Interviewer: The target is an SH3 domain-containing protein from Microbacteriaceae.

Target sequence: MRRATLTHTYQSPTGSPLQLRRGDTVHVGSADHPRPGFEFVLTADGHGWVPTRHLTNDRPAAVIRFAYDTTELDATIGDRITVIVDDPHVGQSWCRTPDGREGWLPRDILG

Starting minibinder: LYNVTVEVESSELNKKTVKEIKKKIKKEGVKKAKLEYEEDEDGEKTLKIEVKKTKNPDASLIILEVVREILPEVSIDLSES

Backbone model:
């Protein structure tokens, strides 16, 4: 298992994370601060950022092509993190904290 | 055209799970993947999956989805070039 030490503190946005399955319909909305490679989506259960390549091209309603969990971790500089999936395409890594929480962190803060 | 490399570490890797991974990624449209399974001197089990000169824009996503489905405890490194 690979480990990394955070080089920065990260606070994720508040909200309800989404666990999206292939075939789910989402509404692609607007956000104040665009995130390259991602779309801001809304559902009845909440909202979150989903990689563009996980969506069909239809707008404003799109369909999930590949399952995606929008959960993001909060983390503190110096934290030791286990890296589960390192995905340079979207600049994120799916990680696990020592207390067992899992979610995305930006790749550029993992030392 | 581009290359995809997926490096997998898991205690659940064995000849059976490697065969299952190869079968399913092919079924899902990732053709001509080369899978190299190794167990090192410390008992660490690794699988390297290479897909060279593919035009499939979904190759890495398919491989990630299949690997995570078959291997409950896993560490995955993805690179594209």
């Amino acid at each position: 298992m690979r480990r990394a030490t955070l080089t920065h503190t990260y606070q994720s946005p508040t909200g309800s994370p989404l666990q999206l399955r292939r075939g789910d319909t989402v509404h692609v909305g607007s956000a104040d601060h665009p995130r390259p490679g991602f779309e801001f989506v809304l559902t009845a259960d909440g909202h979150g950022w989903v990689p563009t390549r996980h969506l069909t091209n239809d707008r404003p309603a799109a369909v999930i092509r590949f399952a995606y969990d929008t959960t993001e971790l909060d983390a503190t500089i110096g934290d030791r993190i286990t890296v589960i999936v390192d995905d340079p395409h979207v600049g994120q890594s799916w990680c696990r904290t020592p207390d067992g929480r899992e979610g995305w962190l930006p790749r550029d803060i993992l030392g | 055209l581009y290359n995809v490399t997926v490096e997998v570490e898991s205690s659940e890797l064995n000849k059976k799970t490697v065969k299952e991974i190869k079968k399913k990624i092919k079924k899902e449209g990732v053709k001509k993947a080369k899978l190299e399974y190794e167990e090192d001197e410390d008992g660490e089990k690794t699988l390297k999956i290479e897909v060279k000169k593919t035009k499939n824009p979904d190759a890495s996503l398919i491989i990630l989805e299949v690997v995570r489905e078959i291997l409950p405890e896993v560490s995955i490194d993805l690179s594209e070039s």

Designer: All structures and binding effects here are computed predictions, not experimental measurements.

Interviewer: What happens with Ser75 to Leu and Ile76 to Val in the binder?

Designer: Ser75 touches target Met1 and hydrogen-bonds to Val83's backbone. Ile76 rests against target Val85 and makes backbone hydrogen bonds with Ile84 and Asp86. Predicted affinity is far lower, with no reliable placement of the binder. The changes may disturb this strand pairing, so the starting design remains the reference.

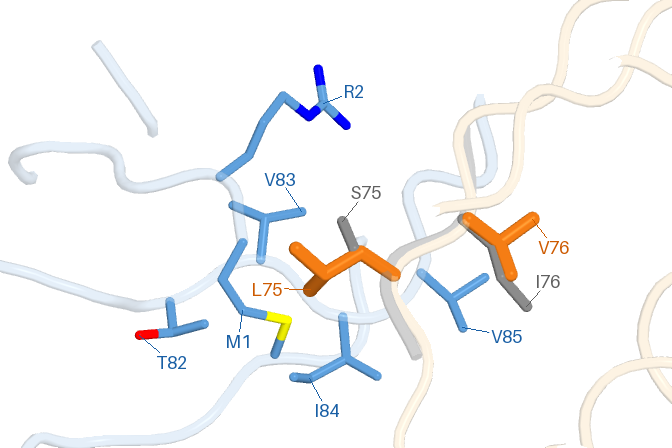
Ser75 to Leu and Ile76 to Val on the earlier pose near target Met1, Val83 and Val85, with old side chains gray, new ones orange and target residues blue. Each close-up shows one of several predicted models, with close polar atoms joined by dashes; some don't hold up in repeat predictions, and the text doesn't count them.

Interviewer: And Lys32 to Gly with Ser75 to Tyr?

Designer: Lys32, in a loop, has no steady target contact, while Ser75 meets target Met1 and Val83. This variant is predicted to bind more tightly and becomes the reference. Tyr75 lies against target Arg2, Val83 and Asp86, and Gly32 stays off the interface. The ring's broad surface probably helps, though its effect isn't isolated.

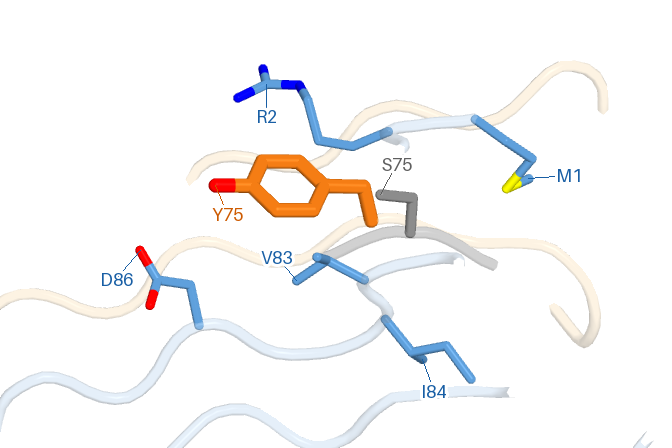
Ser75 to Tyr beside target Arg2, Val83 and Asp86.

Interviewer: What about Glu9 to Gln, Asp58 to Glu and Ile76 to Leu?

Designer: Glu9 and Asp58 form salt bridges with target Arg2 and Arg65, Asp58 also touches Phe66, and Ile76 pairs with the target's strand. Computed binding goes down sharply, leaving no dependable pose. Removing one charge, displacing another and losing strand-friendly branching could each contribute.

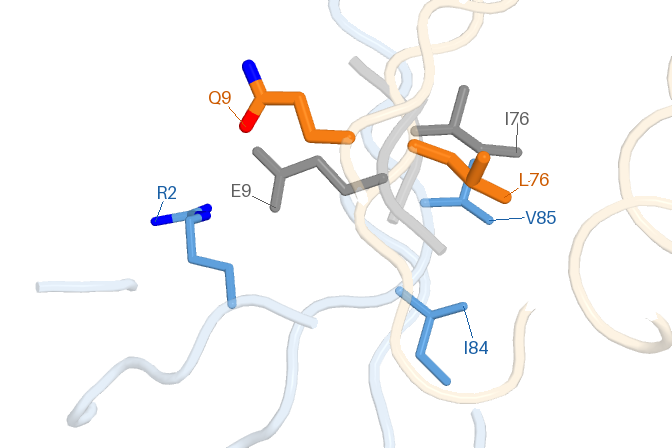
Ile76 to Leu and Glu9 to Gln near target Arg2, Ile84 and Val85.

Interviewer: How do Tyr75 to Val and Leu78 to Met fare?

Designer: Tyr75 covers target Arg2, Val83 and Asp86; Leu78 bonds to Asp86's backbone and touches Asp87. The variant comes out far behind in the prediction. The binder sits differently: Val75 has no steady partner, and Met78 bonds to target Met1's backbone and meets Ile84 and Val85. The original side chains may help keep the strands aligned.

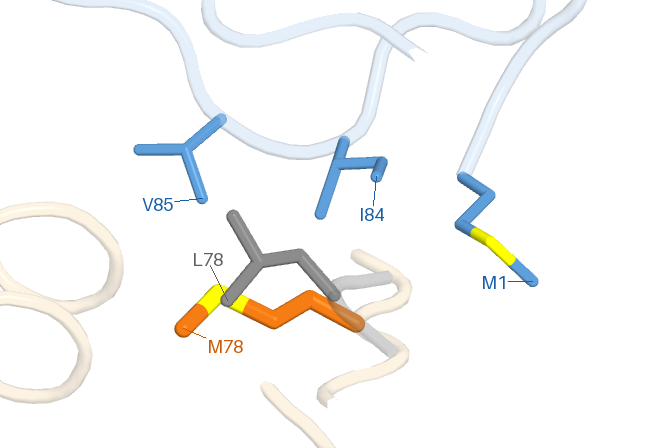
Leu78 to Met near target Met1, Ile84 and Val85, with the old binder laid onto the new pose.

Interviewer: What about Ile62 to Tyr and Glu65 to Thr, in the binder's second helix?

Designer: Ile62 leans on target Phe66, and Glu65 forms a salt bridge with Arg22. Predicted affinity is much lower, and the placement is uncertain. Tyrosine may crowd Phe66, while threonine cannot supply the charge.

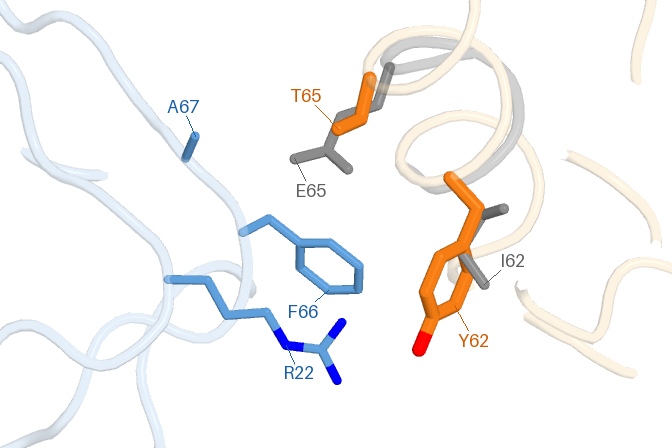
Glu65 to Thr and Ile62 to Tyr near target Arg22, Phe66 and Ala67.

Interviewer: Suppose Glu9 to Trp accompanies Ile76 to Val?

Designer: Glu9 pairs with target Arg2, and Ile76's side chain meets Val85. This is predicted to bind more weakly. Trp9 finds no steady partner; Val76 keeps the backbone bonds but loses Val85. Binder Tyr75 also trades target Asp86 for Ile84. The lost salt bridge and reduced hydrophobic contact are plausible causes.

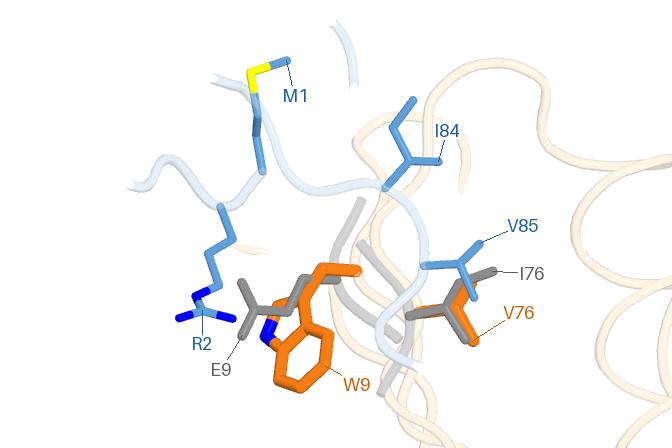
Ile76 to Val and Glu9 to Trp near target Arg2, Ile84 and Val85.

Interviewer: And Glu9 to Trp with Glu73 to Leu and Val74 to Asp?

Designer: The glutamates form salt bridges with target Arg2 and Arg96, while Val74 grazes Val83 and Ile84. Computed binding goes down a long way. Trp9 has no lasting contact, and Leu73 and Asp74 only skim the region around target Ile84. Binder Glu28 gains a bridge to target Arg22, apparently too little to offset two lost bridges and a charge beside hydrophobic residues.

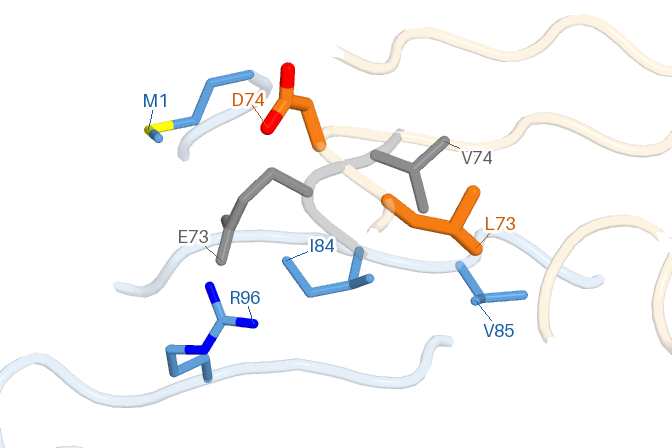
Glu73 to Leu and Val74 to Asp near target Ile84, Val85 and Arg96.

Interviewer: What do Glu73 to Arg and Ser79 to Ala do?

Designer: Glu73 pairs with target Arg96, and Ser79 has no regular partner. Predicted affinity is lower. Neither new residue holds a contact, and replacing an attraction with a like charge is the likelier explanation.

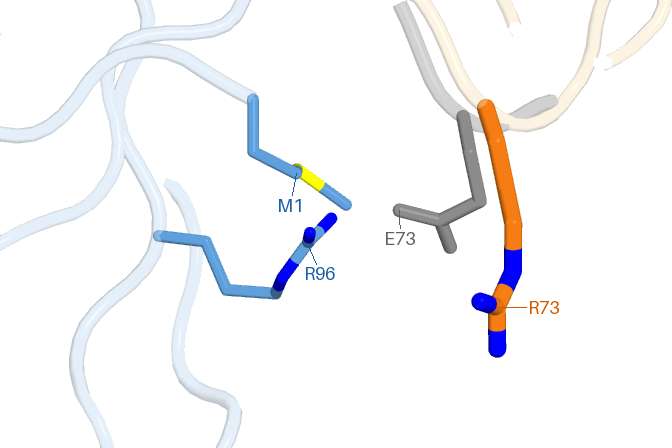
Glu73 to Arg near target Met1 and Arg96.

Interviewer: How about Asp58 to Gln, Leu61 to Ala and Glu73 to Gln?

Designer: The acids pair with target Arg65 and Arg96, while Leu61 nestles against Arg53, His54 and Phe66. The variant comes out far behind in the prediction, without a trustworthy pose. It gives up two charges and most of a hydrophobic side chain, so the loss may be shared.

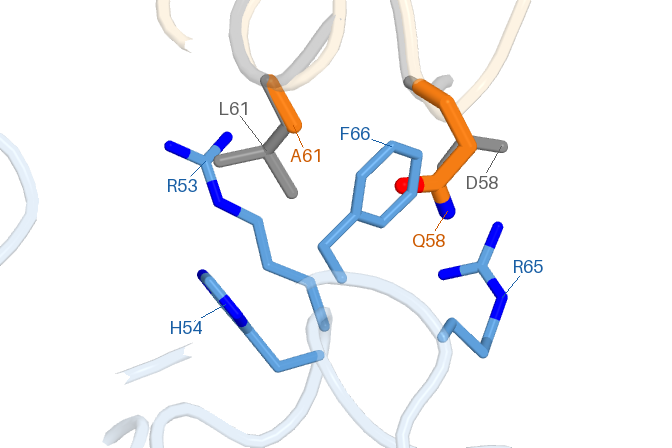
Asp58 to Gln and Leu61 to Ala on the earlier pose, near target Arg53, His54, Arg65 and Phe66.

Interviewer: And Leu64 to Phe, Glu73 to Asp and Leu78 to Glu?

Designer: Leu64 touches target Val85, Glu73 reaches Arg96, and Leu78 lies along Asp86 and Asp87. This is predicted to bind much more weakly, and its position is unresolved. Glu78 would bring negative charge toward two aspartates, and phenylalanine may be too bulky beside Val85.

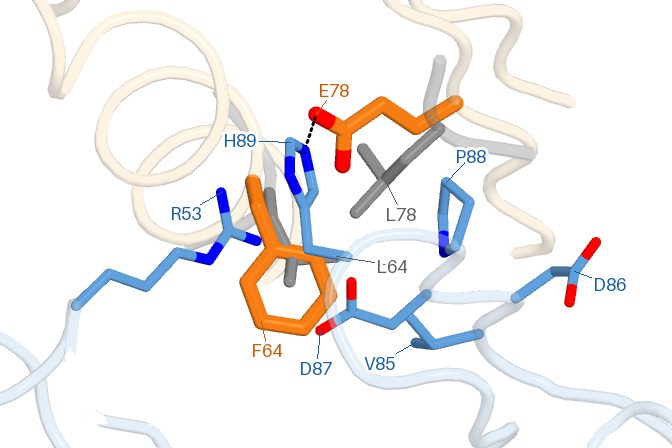
Leu78 to Glu and Leu64 to Phe near target Val85, Asp86 and Asp87.

Interviewer: What follows from Glu9 to Asp, Leu64 to Ala and Glu73 to Met?

Designer: The original residues contact target Arg2, Val85 and Arg96, respectively. Computed binding goes down steeply, with no convincing arrangement. Aspartate may fall short of Arg2, alanine offers little hydrophobic surface, and methionine cannot form a salt bridge.

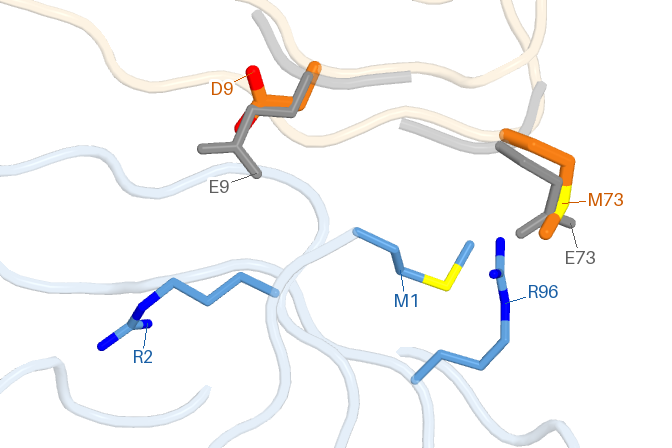
Glu73 to Met and Glu9 to Asp near target Met1, Arg2 and Arg96.

Interviewer: What about Val8 to Ile, Val74 to Phe and Asp77 to Ser?

Designer: Val8 has no steady target contact, Val74 brushes target Val83 and Ile84, and Asp77 sits close to the like-charged Asp86. Predicted affinity is higher, making this the reference. Phe74 settles against target Ile84, Ser77 lightly meets Asp86, and Ile8 remains off the interface, while binder Arg68 loses target Val85. Added hydrophobic contact and relieved repulsion could both help.

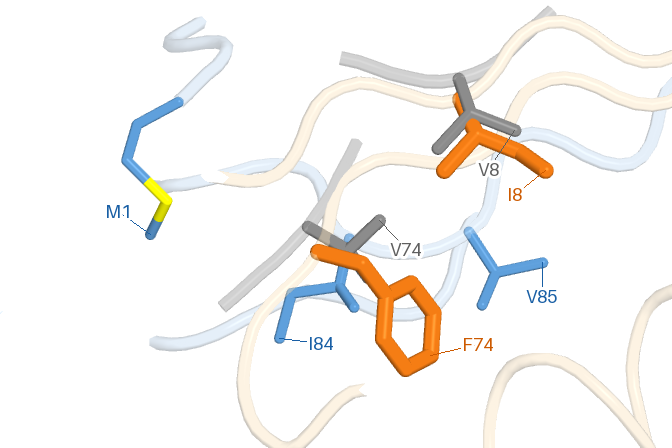
Val74 to Phe and Val8 to Ile, with target Met1, Ile84 and Val85.

Interviewer: And Pro57 to Glu with Asp58 to Pro?

Designer: In this loop, Pro57 has no stable partner, while Asp58 engages target Arg65 and Phe66. The variant is predicted to bind far more weakly, with no clear docking position. Moving the proline may reshape the loop, and Asp58's salt bridge is no longer available.

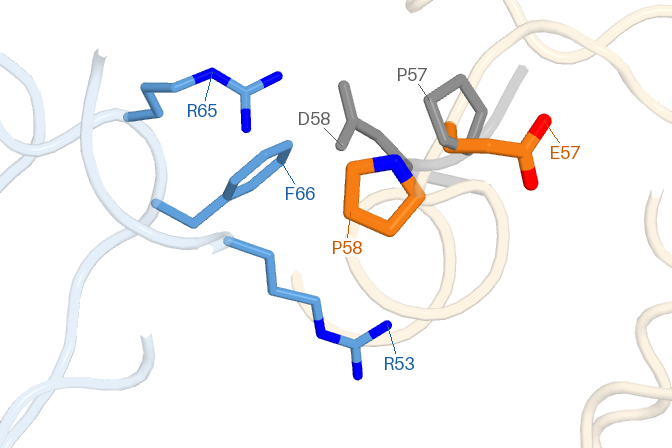
Pro57 to Glu and Asp58 to Pro on the earlier pose, near target Arg53, Arg65 and Phe66.

Interviewer: How do Glu50 to Ile and Ser79 to Asn compare?

Designer: Both are strand positions without steady target contacts. The pair comes out ahead in the prediction and is carried forward as the reference. Ile50 still makes no contact, and Asn79 merely brushes target Pro88, so the contacts don't explain the gain.

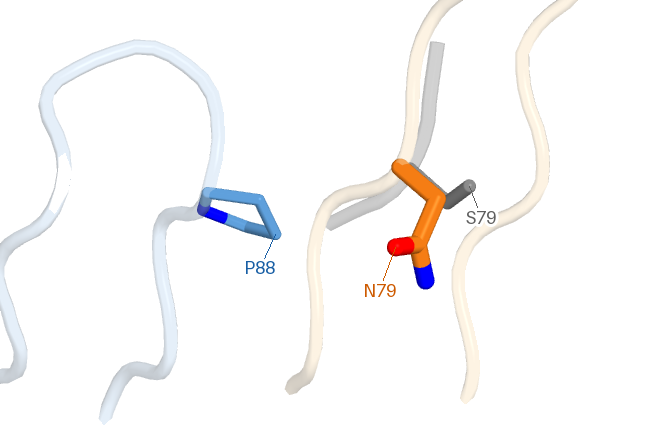
Ser79 to Asn beside target Pro88.

Interviewer: What about Ile62 to Val and Asn79 to Arg?

Designer: Ile62 rests on target Phe66, and Asn79 grazes Pro88. Predicted affinity is much lower, and no pose is well supported. Valine offers less reach and suits helices less well, but the long, charged arginine could also be responsible.

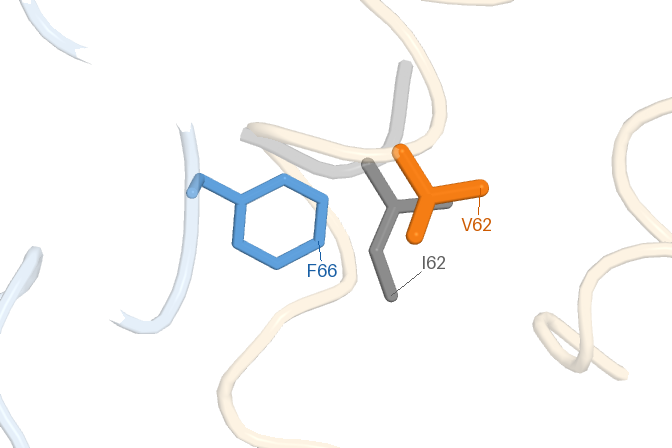
Ile62 to Val beside target Phe66.

Interviewer: And Glu73 to Trp with Ile76 to Phe?

Designer: In the current reference, Glu73 only skims target Met1, while Ile76 still lies along Ile84, Val85 and Asp86. Computed binding goes down substantially. The binder relocates, with Trp73 against target Pro60, and Phe76 bonding to Ser30's backbone and touching residues including His27, Phe40 and Leu42. The large rings may fit the original site poorly.

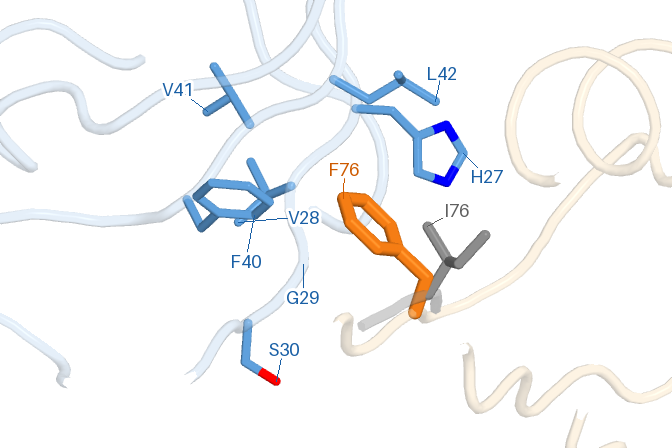
Ile76 to Phe near target His27, Ser30, Phe40 and Leu42, with the old binder laid onto the new pose.

Interviewer: What happens with Leu61 to Gly and Leu78 to Ile?

Designer: Leu61 contacts target Arg53, His54 and Phe66, and Leu78 meets Asp86 and Asp87. This comes out far behind in the prediction. Gly61 retains just a trace of Phe66 contact, while Ile78 keeps its backbone bond but loses Asp87. Binder Pro57 gains target Arg65, and binder Glu9 lies less closely against target Arg2. Glycine probably leaves a gap and loosens the helix.

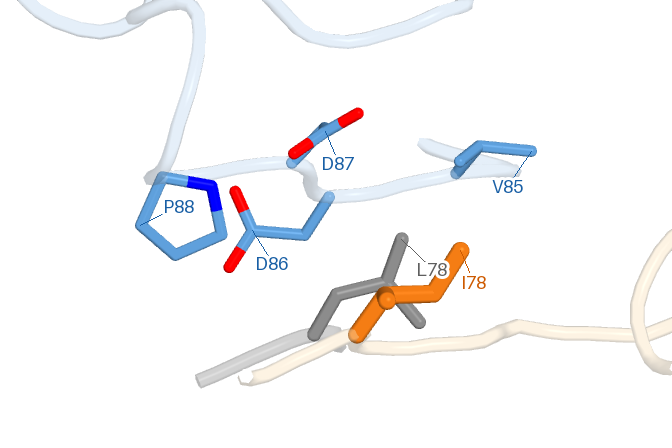
Leu78 to Ile near target Asp86, Asp87 and Pro88.

Interviewer: And Glu9 to Thr with Leu61 to Thr?

Designer: Glu9 lies against target Arg2 in a salt bridge, and Leu61 spans Arg53, His54 and Phe66. The variant is predicted to bind far more weakly, with no credible placement. Threonine probably replaces neither glutamate's charge nor leucine's hydrophobic bulk.

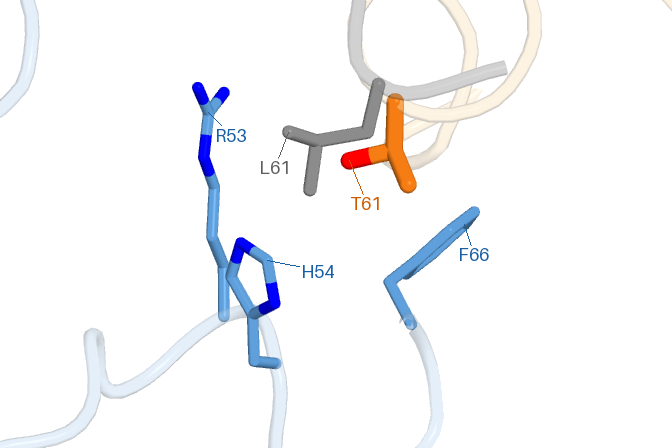
Leu61 to Thr on the earlier pose, near target Arg53, His54 and Phe66.

Interviewer: Which design is best overall?

Designer: The one combining Val8 to Ile, Lys32 to Gly, Glu50 to Ile, Val74 to Phe, Ser75 to Tyr, Asp77 to Ser and Ser79 to Asn. Its predicted affinity is far higher than the starting design's, and its interface is modelled with confidence.

Its sequence: LYNVTVEIESSELNKKTVKEIKKKIKKEGVKGAKLEYEEDEDGEKTLKIIVKKTKNPDASLIILEVVREILPEFYISLNES

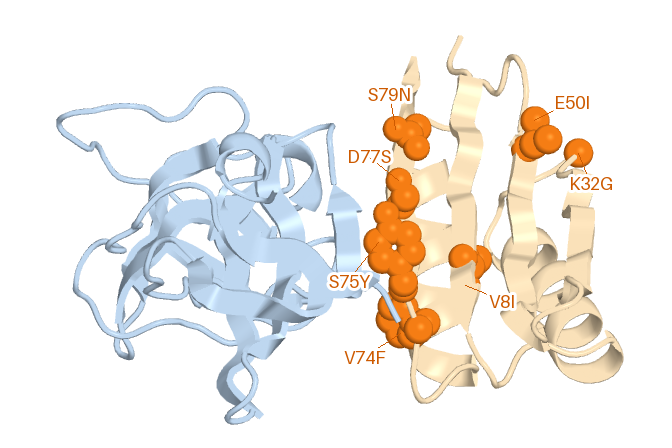
The final complex, with the target pale blue, the binder pale orange and side chains differing from the start as orange spheres.

Interviewer: What does this target want from a binder?

Designer: Substitutions came in groups, so individual preferences are inferred. The predictions favor a strand in which binder Ile76 and Leu78 make backbone hydrogen bonds along target Ile84 and Asp86. Beside them, aromatic side chains suit binder positions 74, against target Ile84, and 75, against Arg2, Val83 and Asp86, while position 77 appears best small and uncharged.

On the binder's helix, they favor medium-sized aliphatic residues: Leu61 and Ile62 against target Phe66, and Leu64 against Val85. Around these, binder Glu9, Asp58, Glu65 and Glu80 pair with target Arg2, Arg65, Arg22 and Arg53, respectively, and binder Ser60 hydrogen-bonds to that same Arg53.

The predictions argue against shrinking Leu61, resizing Ile62, Leu64 or Ile76, removing the acids at 9, 58 or 65, or placing negative charge near target Ile84, Asp86 and Asp87.